Engineer: The target is a bacterial WW domain-containing protein.

Target sequence: MAHYAHVNSENIVTFVTALSNDIAVVDGVDDEPKSIAFLESLNIVEGGTWVRSSYNNNIRGRHAQEGDVYDSSLDIFKMPDDIKPFPSWVMNETTGYWEAPVAETPGYTWNEDAGEWQQPPQPEDFPSFTWQTHWQDGVKRPNGCWSPPVAYPGTWEYEDGDNDGKTRIYTGTTYAWDEASTSWVEEE

Starting minibinder: MTKKIKIKLKVIDEDGNEKIYELLAYAIDKDGDEYVAFWYDKILYIGLLKGGNKAKFDDNISVERLEN

Here is the predicted structure of the unmutated complex.
């Protein structure tokens, strides 16, 4: 599929279309002029322009979404100002994303008043949880996560090709944490 | 008011989730190729059925034409 954003006269993405390769690809290569001409021939929208976008963020920064700003001088799609997460965050003019002024610590939560990434608050529903390096949803969290204080009683193995022990595949009987009893309960 | 049977599409995403949509637009060119357009997850998909009831638009989206 080749993705095309419709950009209005205010440089706002109004919607995104996906063209099948049968329309968009000539001799194994995306043909942007042909695809734009095809889209214009459909007359599905009045005015504006068509700008190619990448679903996988391979061109023009982030993939275009409705409401994004197309910056023609940078040739990227940018998150609009009204979804800026925090006043201190800055636009990354390569990716089109709002970024914190401090590099992210994975698994942490941004605190705007402190200007830093902080350990997320303990979930209110799980007062027994402790912050520790653990697996969550089968993936190791090296900076920590809130986890049950009792080891998972089920069986598991590391994913094939996982030399770092980062990913577990749980096998056999599965268990769920029950906060009231502070124990793992068999699921089934 | 004229009752018409609208063409429906079964869209299958990369995770195997199935949803049924009414066809937004339909055209046949001079060579008999059927053009279809539909909204899926806020994206307007446009492609060819190539004279069949099923098409694969890319690796991520498959479409099956259902009886009207």
């Amino acid at each position: 599929m080749a993705h095309y954003a419709h950009v209005n006269s205010e440089n706002i993405v109004t919607f995104v279309t996906a063209l099948s390769n049968d329309i968009a690809v000539v001799d194994g290569v995306d043909d942007e002029p042909k695809s734009i001409a095809f889209l214009e021939s459909l007359n599905i929208v009045e005015g504006g322009t068509w700008v190619r976008s990448s679903y996988n963020n391979n061109i023009r920064g982030r993939h275009a979404q409705e409401g994004d700003v197309y910056d023609s001088s940078l040739d990227i799609f940018k998150m609009p100002d009204d979804i800026k997460p925090f006043p201190s965050w800055v636009m990354n003019e390569t990716t089109g994303y709002w970024e914190a002024p401090v590099a992210e610590t994975p698994g942490y939560t941004w605190n705007e008043d402190a200007g830093e990434w902080q350990q997320p608050p303990q979930p209110e529903d799980f007062p027994s949880f402790t912050w520790q390096t653990h697996w969550q949803d089968g993936v190791k969290r090296p900076n920590g996560c809130w986890s049950p204080p009792v080891a998972y009683p089920g069986t598991w193995e590391y994913e094939d090709g996982d030399n770092d022990g980062k990913t577990r595949i749980y096998t056999g009987t599965t268990y769920a944490w029950d906060e009231a009893s502070t124990s793992w309960v068999e699921e089934e | 008011m004229t009752k018409k049977i609208k063409i429906k599409l079964k869209v299958i995403d990369e995770d195997g989730n199935e949803k049924i949509y009414e066809l937004l637009a339909y055209a046949i060119d001079k060579d008999g190729d059927e053009y279809v357009a539909f909204w899926y997850d806020k994206i307007l998909y446009i492609g060819l059925l190539k004279g069949g009831n099923k098409a694969k638009f890319d690796d991520n989206i498959s479409v099956e034409r259902l009886e009207n």

Analyst: The structures and changes in binding described here are all computed predictions, not measurements.

Engineer: The first trial is G47->H in the binder. What happens?

Analyst: G47, on strand 4, only grazes the target's S20 and I23. With histidine, predicted affinity decreases, and no reliable binding arrangement emerges. The ring probably needs room that is not there.

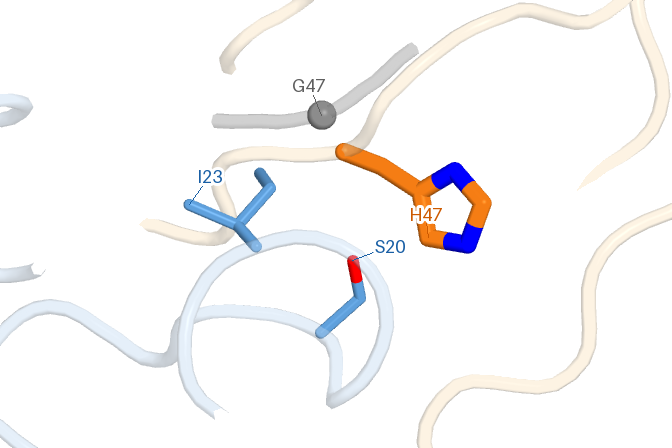
G47->H beside target S20 and I23, with the old residue gray, the new one orange and target residues blue. These views use one predicted model apiece and draw its polar contacts as dashes; the discussion ignores those that don't recur across predictions.

Engineer: What about D15->Y together with I20->L?

Analyst: Neither D15, in a loop, nor I20, on strand 2, consistently touches the target. Predicted affinity increases, and both substitutions enter the working design. The new residues also stay off the interface, although the binder's F57 now meets target S20. Any effect is presumably indirect, and neither substitution can be credited alone.

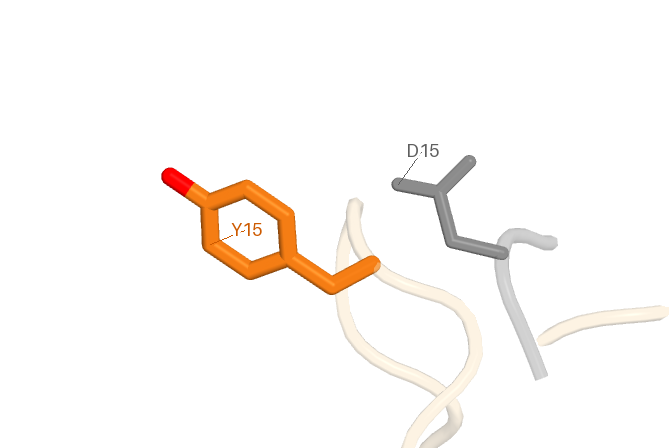
D15->Y, with no target residue near enough to draw.

Engineer: How does N53->L fare?

Analyst: N53, on strand 5, has no lasting contact with the target. Predicted affinity decreases, so asparagine stays. Leucine makes no such contact either, leaving the result unexplained.

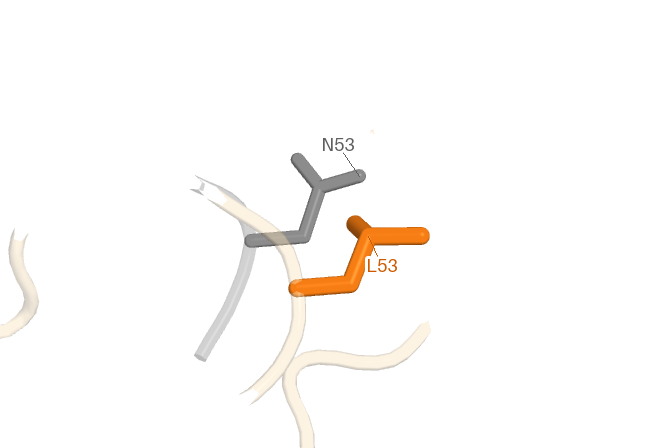
N53->L, with no target residue close enough to show.

Engineer: And N53->L combined with D33->K?

Analyst: Like N53, strand 3's D33 lies off the interface. The pair decreases predicted affinity. Neither new residue engages the target, and binder F57 loses target S20. Since N53->L is unfavorable alone, the lysine need not be responsible.

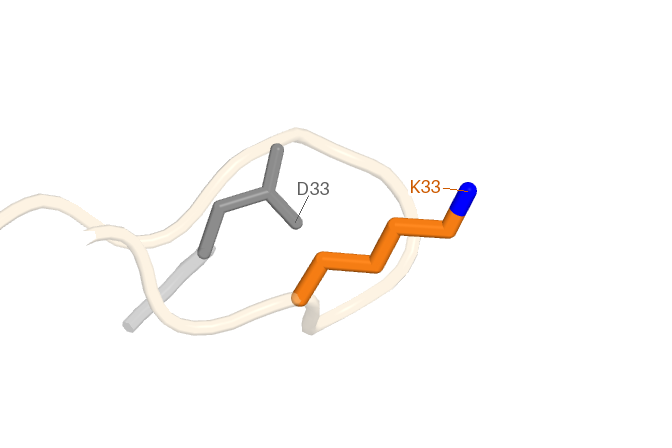
D33->K, with no target residue within drawing range.

Engineer: What does G47->A do?

Analyst: It adds a methyl group where glycine brushes target S20 and I23, and predicted affinity decreases. Alanine keeps the same faint contacts, so it may crowd the site without adding useful packing.

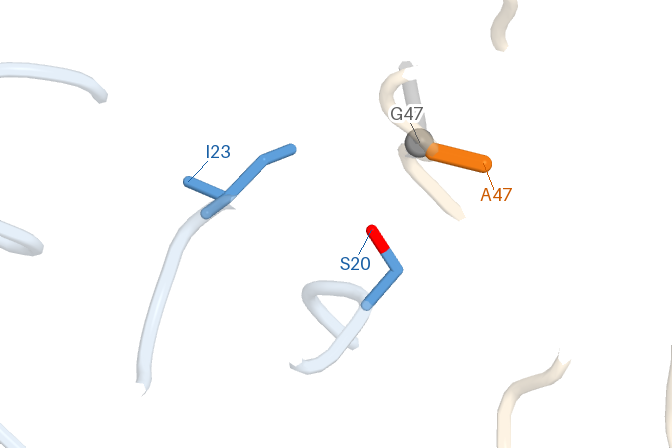
G47->A beside target S20 and I23.

Engineer: And G47->Y?

Analyst: This replaces the same glycine next to target S20 and I23. Predicted affinity decreases sharply, and the binder can no longer be placed with confidence. A bulky ring plausibly pushes strand 4 away, disturbing the backbone hydrogen bonds from neighboring I46 to target A18 and S20.

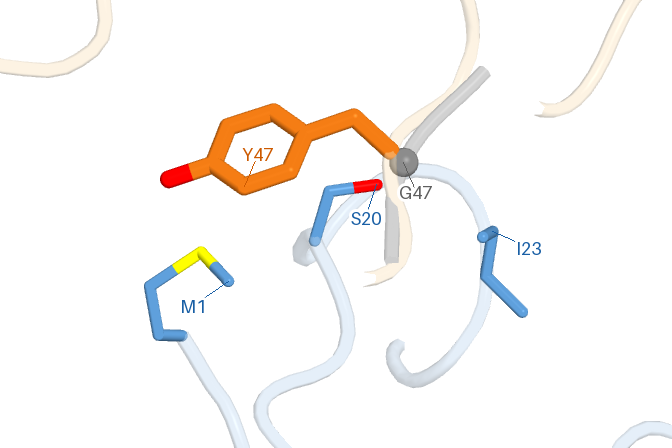
G47->Y with target M1, S20 and I23.

Engineer: What comes of L44->V with Y45->L?

Analyst: Both are on strand 4. L44 rests against target F15 and T17, and its backbone hydrogen-bonds to V16, T17 and A18. Y45 lies against target M1 and A18. Predicted affinity decreases. Valine retains the packing and the backbone pairing with V16 and A18, but L45 only skims its partners. Binder I46 gains target T17, while binder F57 and D58 lose S20 and M1, respectively. Losing tyrosine's broad ring is a plausible cause, though the trial does not isolate it.

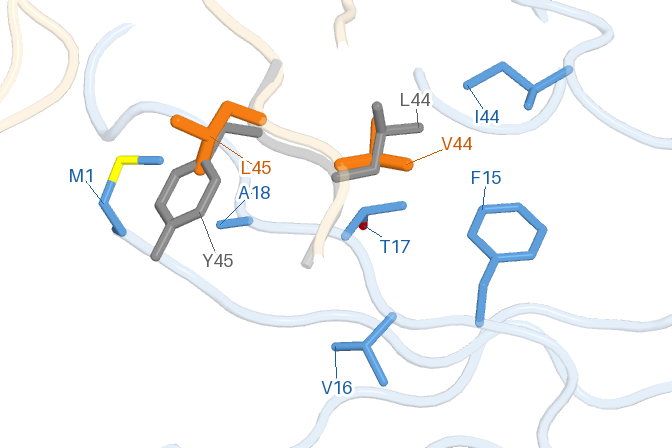
L44->V and Y45->L with target M1, F15, V16, T17, A18 and I44.

Engineer: What happens with T2->V?

Analyst: T2, on strand 1, makes no sustained contact with the target. Predicted affinity increases greatly, and V2 joins the working design. Valine is also off the interface, but binder K30 now leans on target S41, while binder D58 loses target M1. Valine suits beta strands and might subtly adjust the fold, though the contacts do not clearly explain so large a gain.

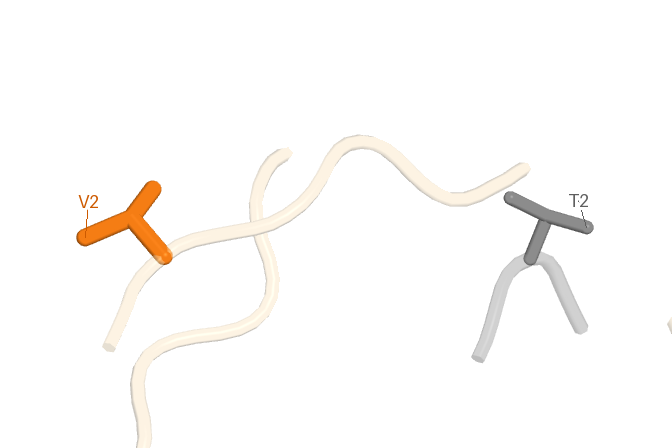
T2->V, with no target residue near enough to draw.

Engineer: How about L48->R?

Analyst: L48, on strand 4, sits against target D22. There is a large decrease in predicted affinity. Arginine still touches D22 and makes a backbone hydrogen bond to target S20, but forms no salt bridge, and binder K30 loses S41. Binder K50 already pairs with D22, so another positive charge nearby may bring more repulsion than benefit.

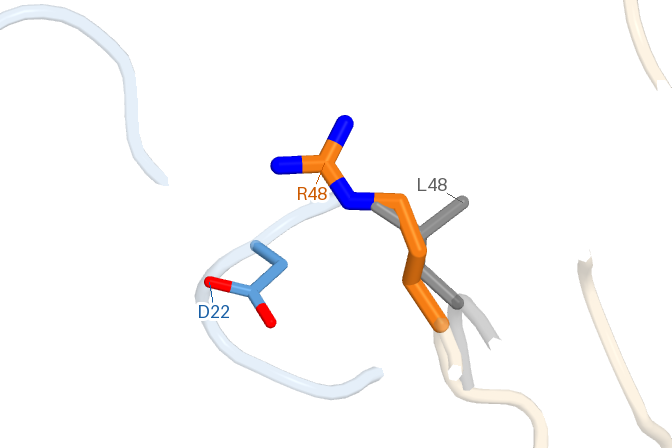
L48->R beside target D22.

Engineer: What does G47->L give?

Analyst: Glycine still lightly touches target S20 and I23 in the working design. Leucine decreases predicted affinity steeply and leaves the bound arrangement uncertain. As with histidine and tyrosine, size looks like the obstacle.

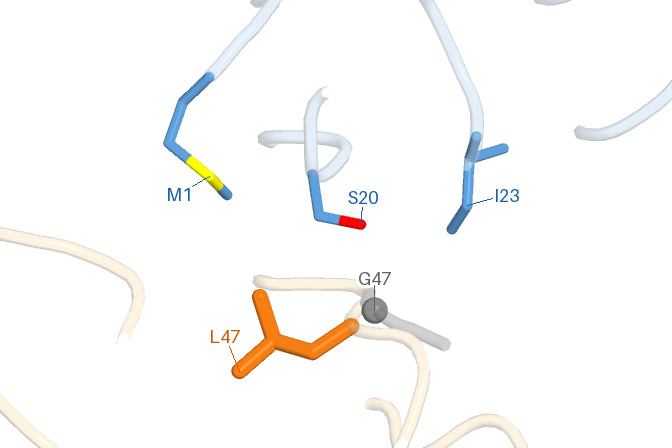
G47->L with target M1, S20 and I23.

Engineer: And N17->K with L24->P?

Analyst: Both are strand 2 positions without regular target contacts. Predicted affinity is essentially unchanged, and neither substitution is kept. The new residues remain off the interface, while binder L48 gains a backbone hydrogen bond to target S20. Proline often disrupts strands, but this pair shows no net cost.

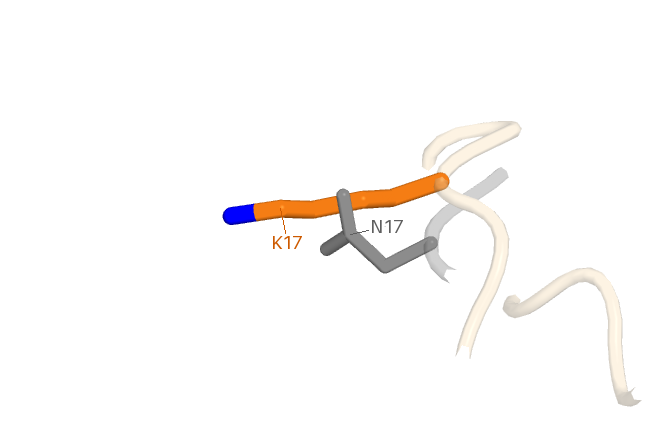
N17->K, with no target residue close enough to show.

Engineer: What follows from I28->V?

Analyst: I28, on strand 2, just reaches target L42. Predicted affinity decreases markedly. Valine, one carbon smaller, loses that touch, and binder K30 loses target S41, although K50 adds packing against target D22. The extra carbon may help seat this part of the binder against the helix bearing S41 and L42.

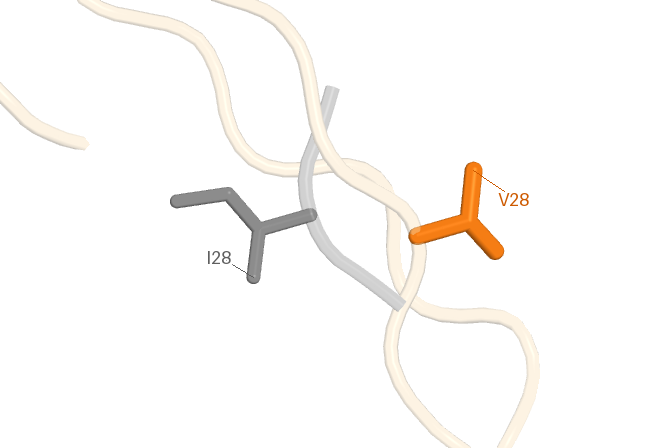
I28->V, with no target residue within drawing range.

Engineer: How does W39->L fare?

Analyst: W39, on strand 3, presses against target F15. The substitution brings a large decrease in predicted affinity. Leucine has no stable target contact, and the interface shifts: binder K30 loses S41, I46 loses L42, and K50 trades its salt bridge with D22 for simple packing. New contacts from binder L48 to S20 and F57 to L19 do not compensate. Reaching F15 probably takes a large aromatic side chain.

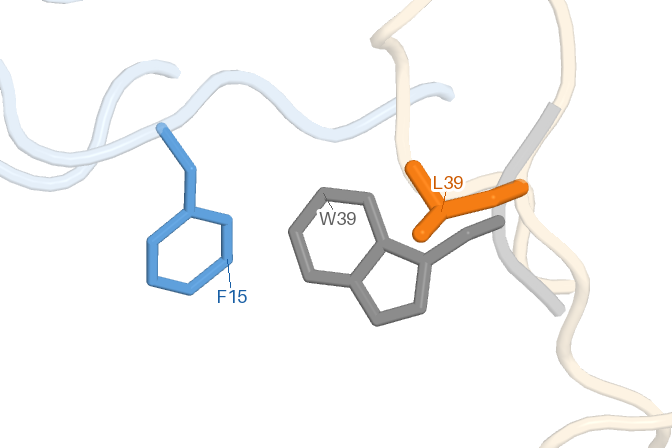
W39->L beside target F15.

Engineer: What about L48->F together with K50->D?

Analyst: Both original residues meet target D22, L48 by packing and the loop residue K50 through a salt bridge. Predicted affinity decreases strongly, with no dependable placement of the binder. Aspartate would put like charges together, and phenylalanine may crowd the site, but their effects cannot be separated.

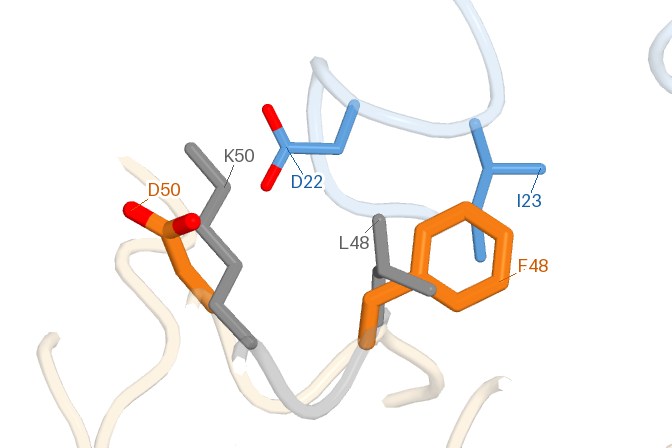
L48->F and K50->D with target D22 and I23.

Engineer: What does G47->A do now that the working design carries V2?

Analyst: Glycine has the same glancing contact with target S20 and I23. This time the decrease in predicted affinity is large. Alanine grazes both too, but binder K30 loses S41, I46 loses L42, and K50's salt bridge to D22 breaks, while L48 and F57 pick up target I23 and L19, respectively. One methyl group seems enough to shift how the binder sits.

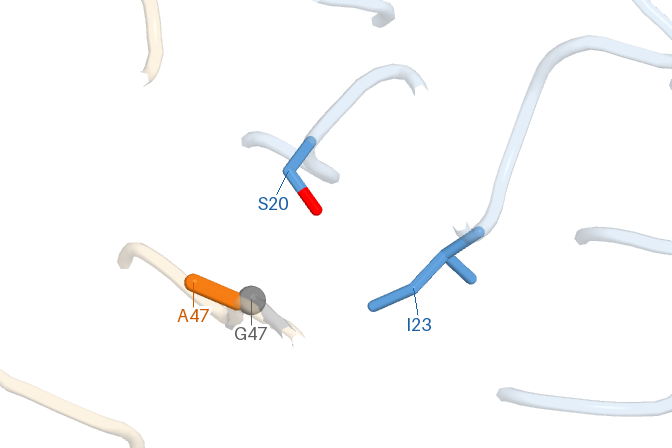
G47->A next to target S20 and I23.

Engineer: And F57->K?

Analyst: F57, on strand 5, lies against target M1 and S20. Predicted affinity decreases greatly, and the modelled complex is too uncertain to assign contacts. A flexible, charged lysine is probably a poor replacement for a flat, nonpolar ring beside methionine.

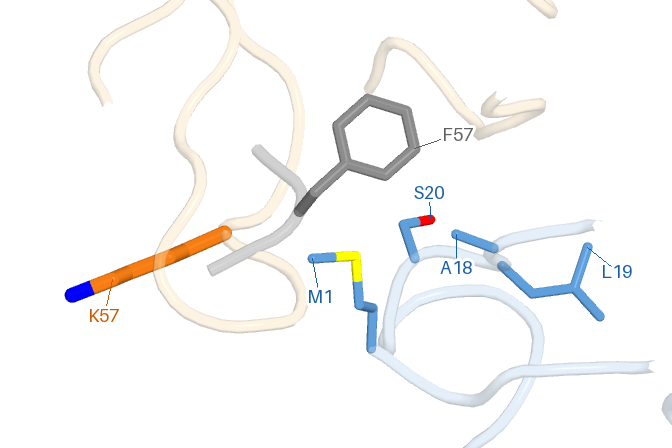
F57->K with target M1, A18, L19 and S20.

Engineer: What happens with Y15->D plus F57->V?

Analyst: The binder's Y15 is off the interface, while F57 contacts target M1 and S20. Together the substitutions sharply decrease predicted affinity, and no trustworthy complex emerges. Valine may be too short to replace the ring, but restoring D15 also undoes half of an earlier favorable pair, so either could contribute.

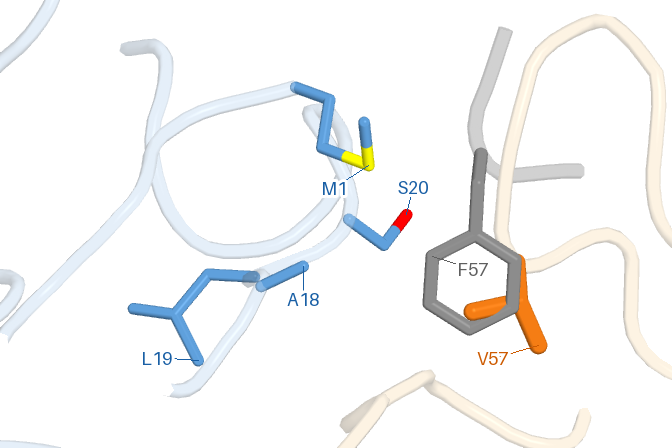
F57->V with target M1, A18, L19 and S20.

Engineer: Which design is best overall?

Analyst: The working design carrying T2->V, D15->Y and I20->L. Its predicted affinity is far higher than the starting design's, and its interface is modelled with confidence, although none of the three new residues consistently touches the target.

Final sequence: MVKKIKIKLKVIDEYGNEKLYELLAYAIDKDGDEYVAFWYDKILYIGLLKGGNKAKFDDNISVERLEN

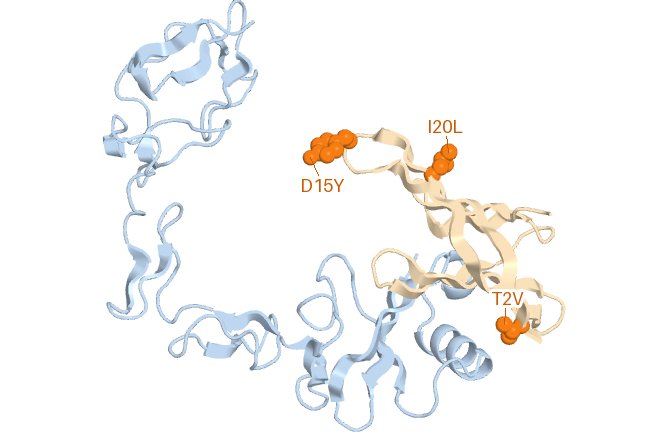
The final complex, with the target pale blue, the binder pale orange and side chains that differ from the start as orange spheres.

Engineer: So what does this target want from a binder?

Analyst: The predictions favor a strand that pairs with the target's own, with the backbones of binder L44 and I46 bonding to target V16, A18 and S20. Nonpolar and aromatic binder side chains surround that pairing: W39 and L44 against F15, I43 against T17 and A18, Y45 and F57 against M1, I46 against L19, F38 and L42, and Y35 against I23 and F38. The case for Y35, I43 and I46 rests on modelled contacts alone.

They also favor glycine at binder position 47, isoleucine at 28, and leucine at 48 with a positive K50 facing target D22. Binder K30's contact with S41 accompanies the best predicted binding, though it is not shown to cause it. The changes to avoid are adding a side chain at 47, removing the rings at 39 or 57, placing arginine at 48 or leucine at 53, and probably shrinking Y45 or putting an acid opposite D22. With that interface preserved, the predicted gains here come from substitutions outside it.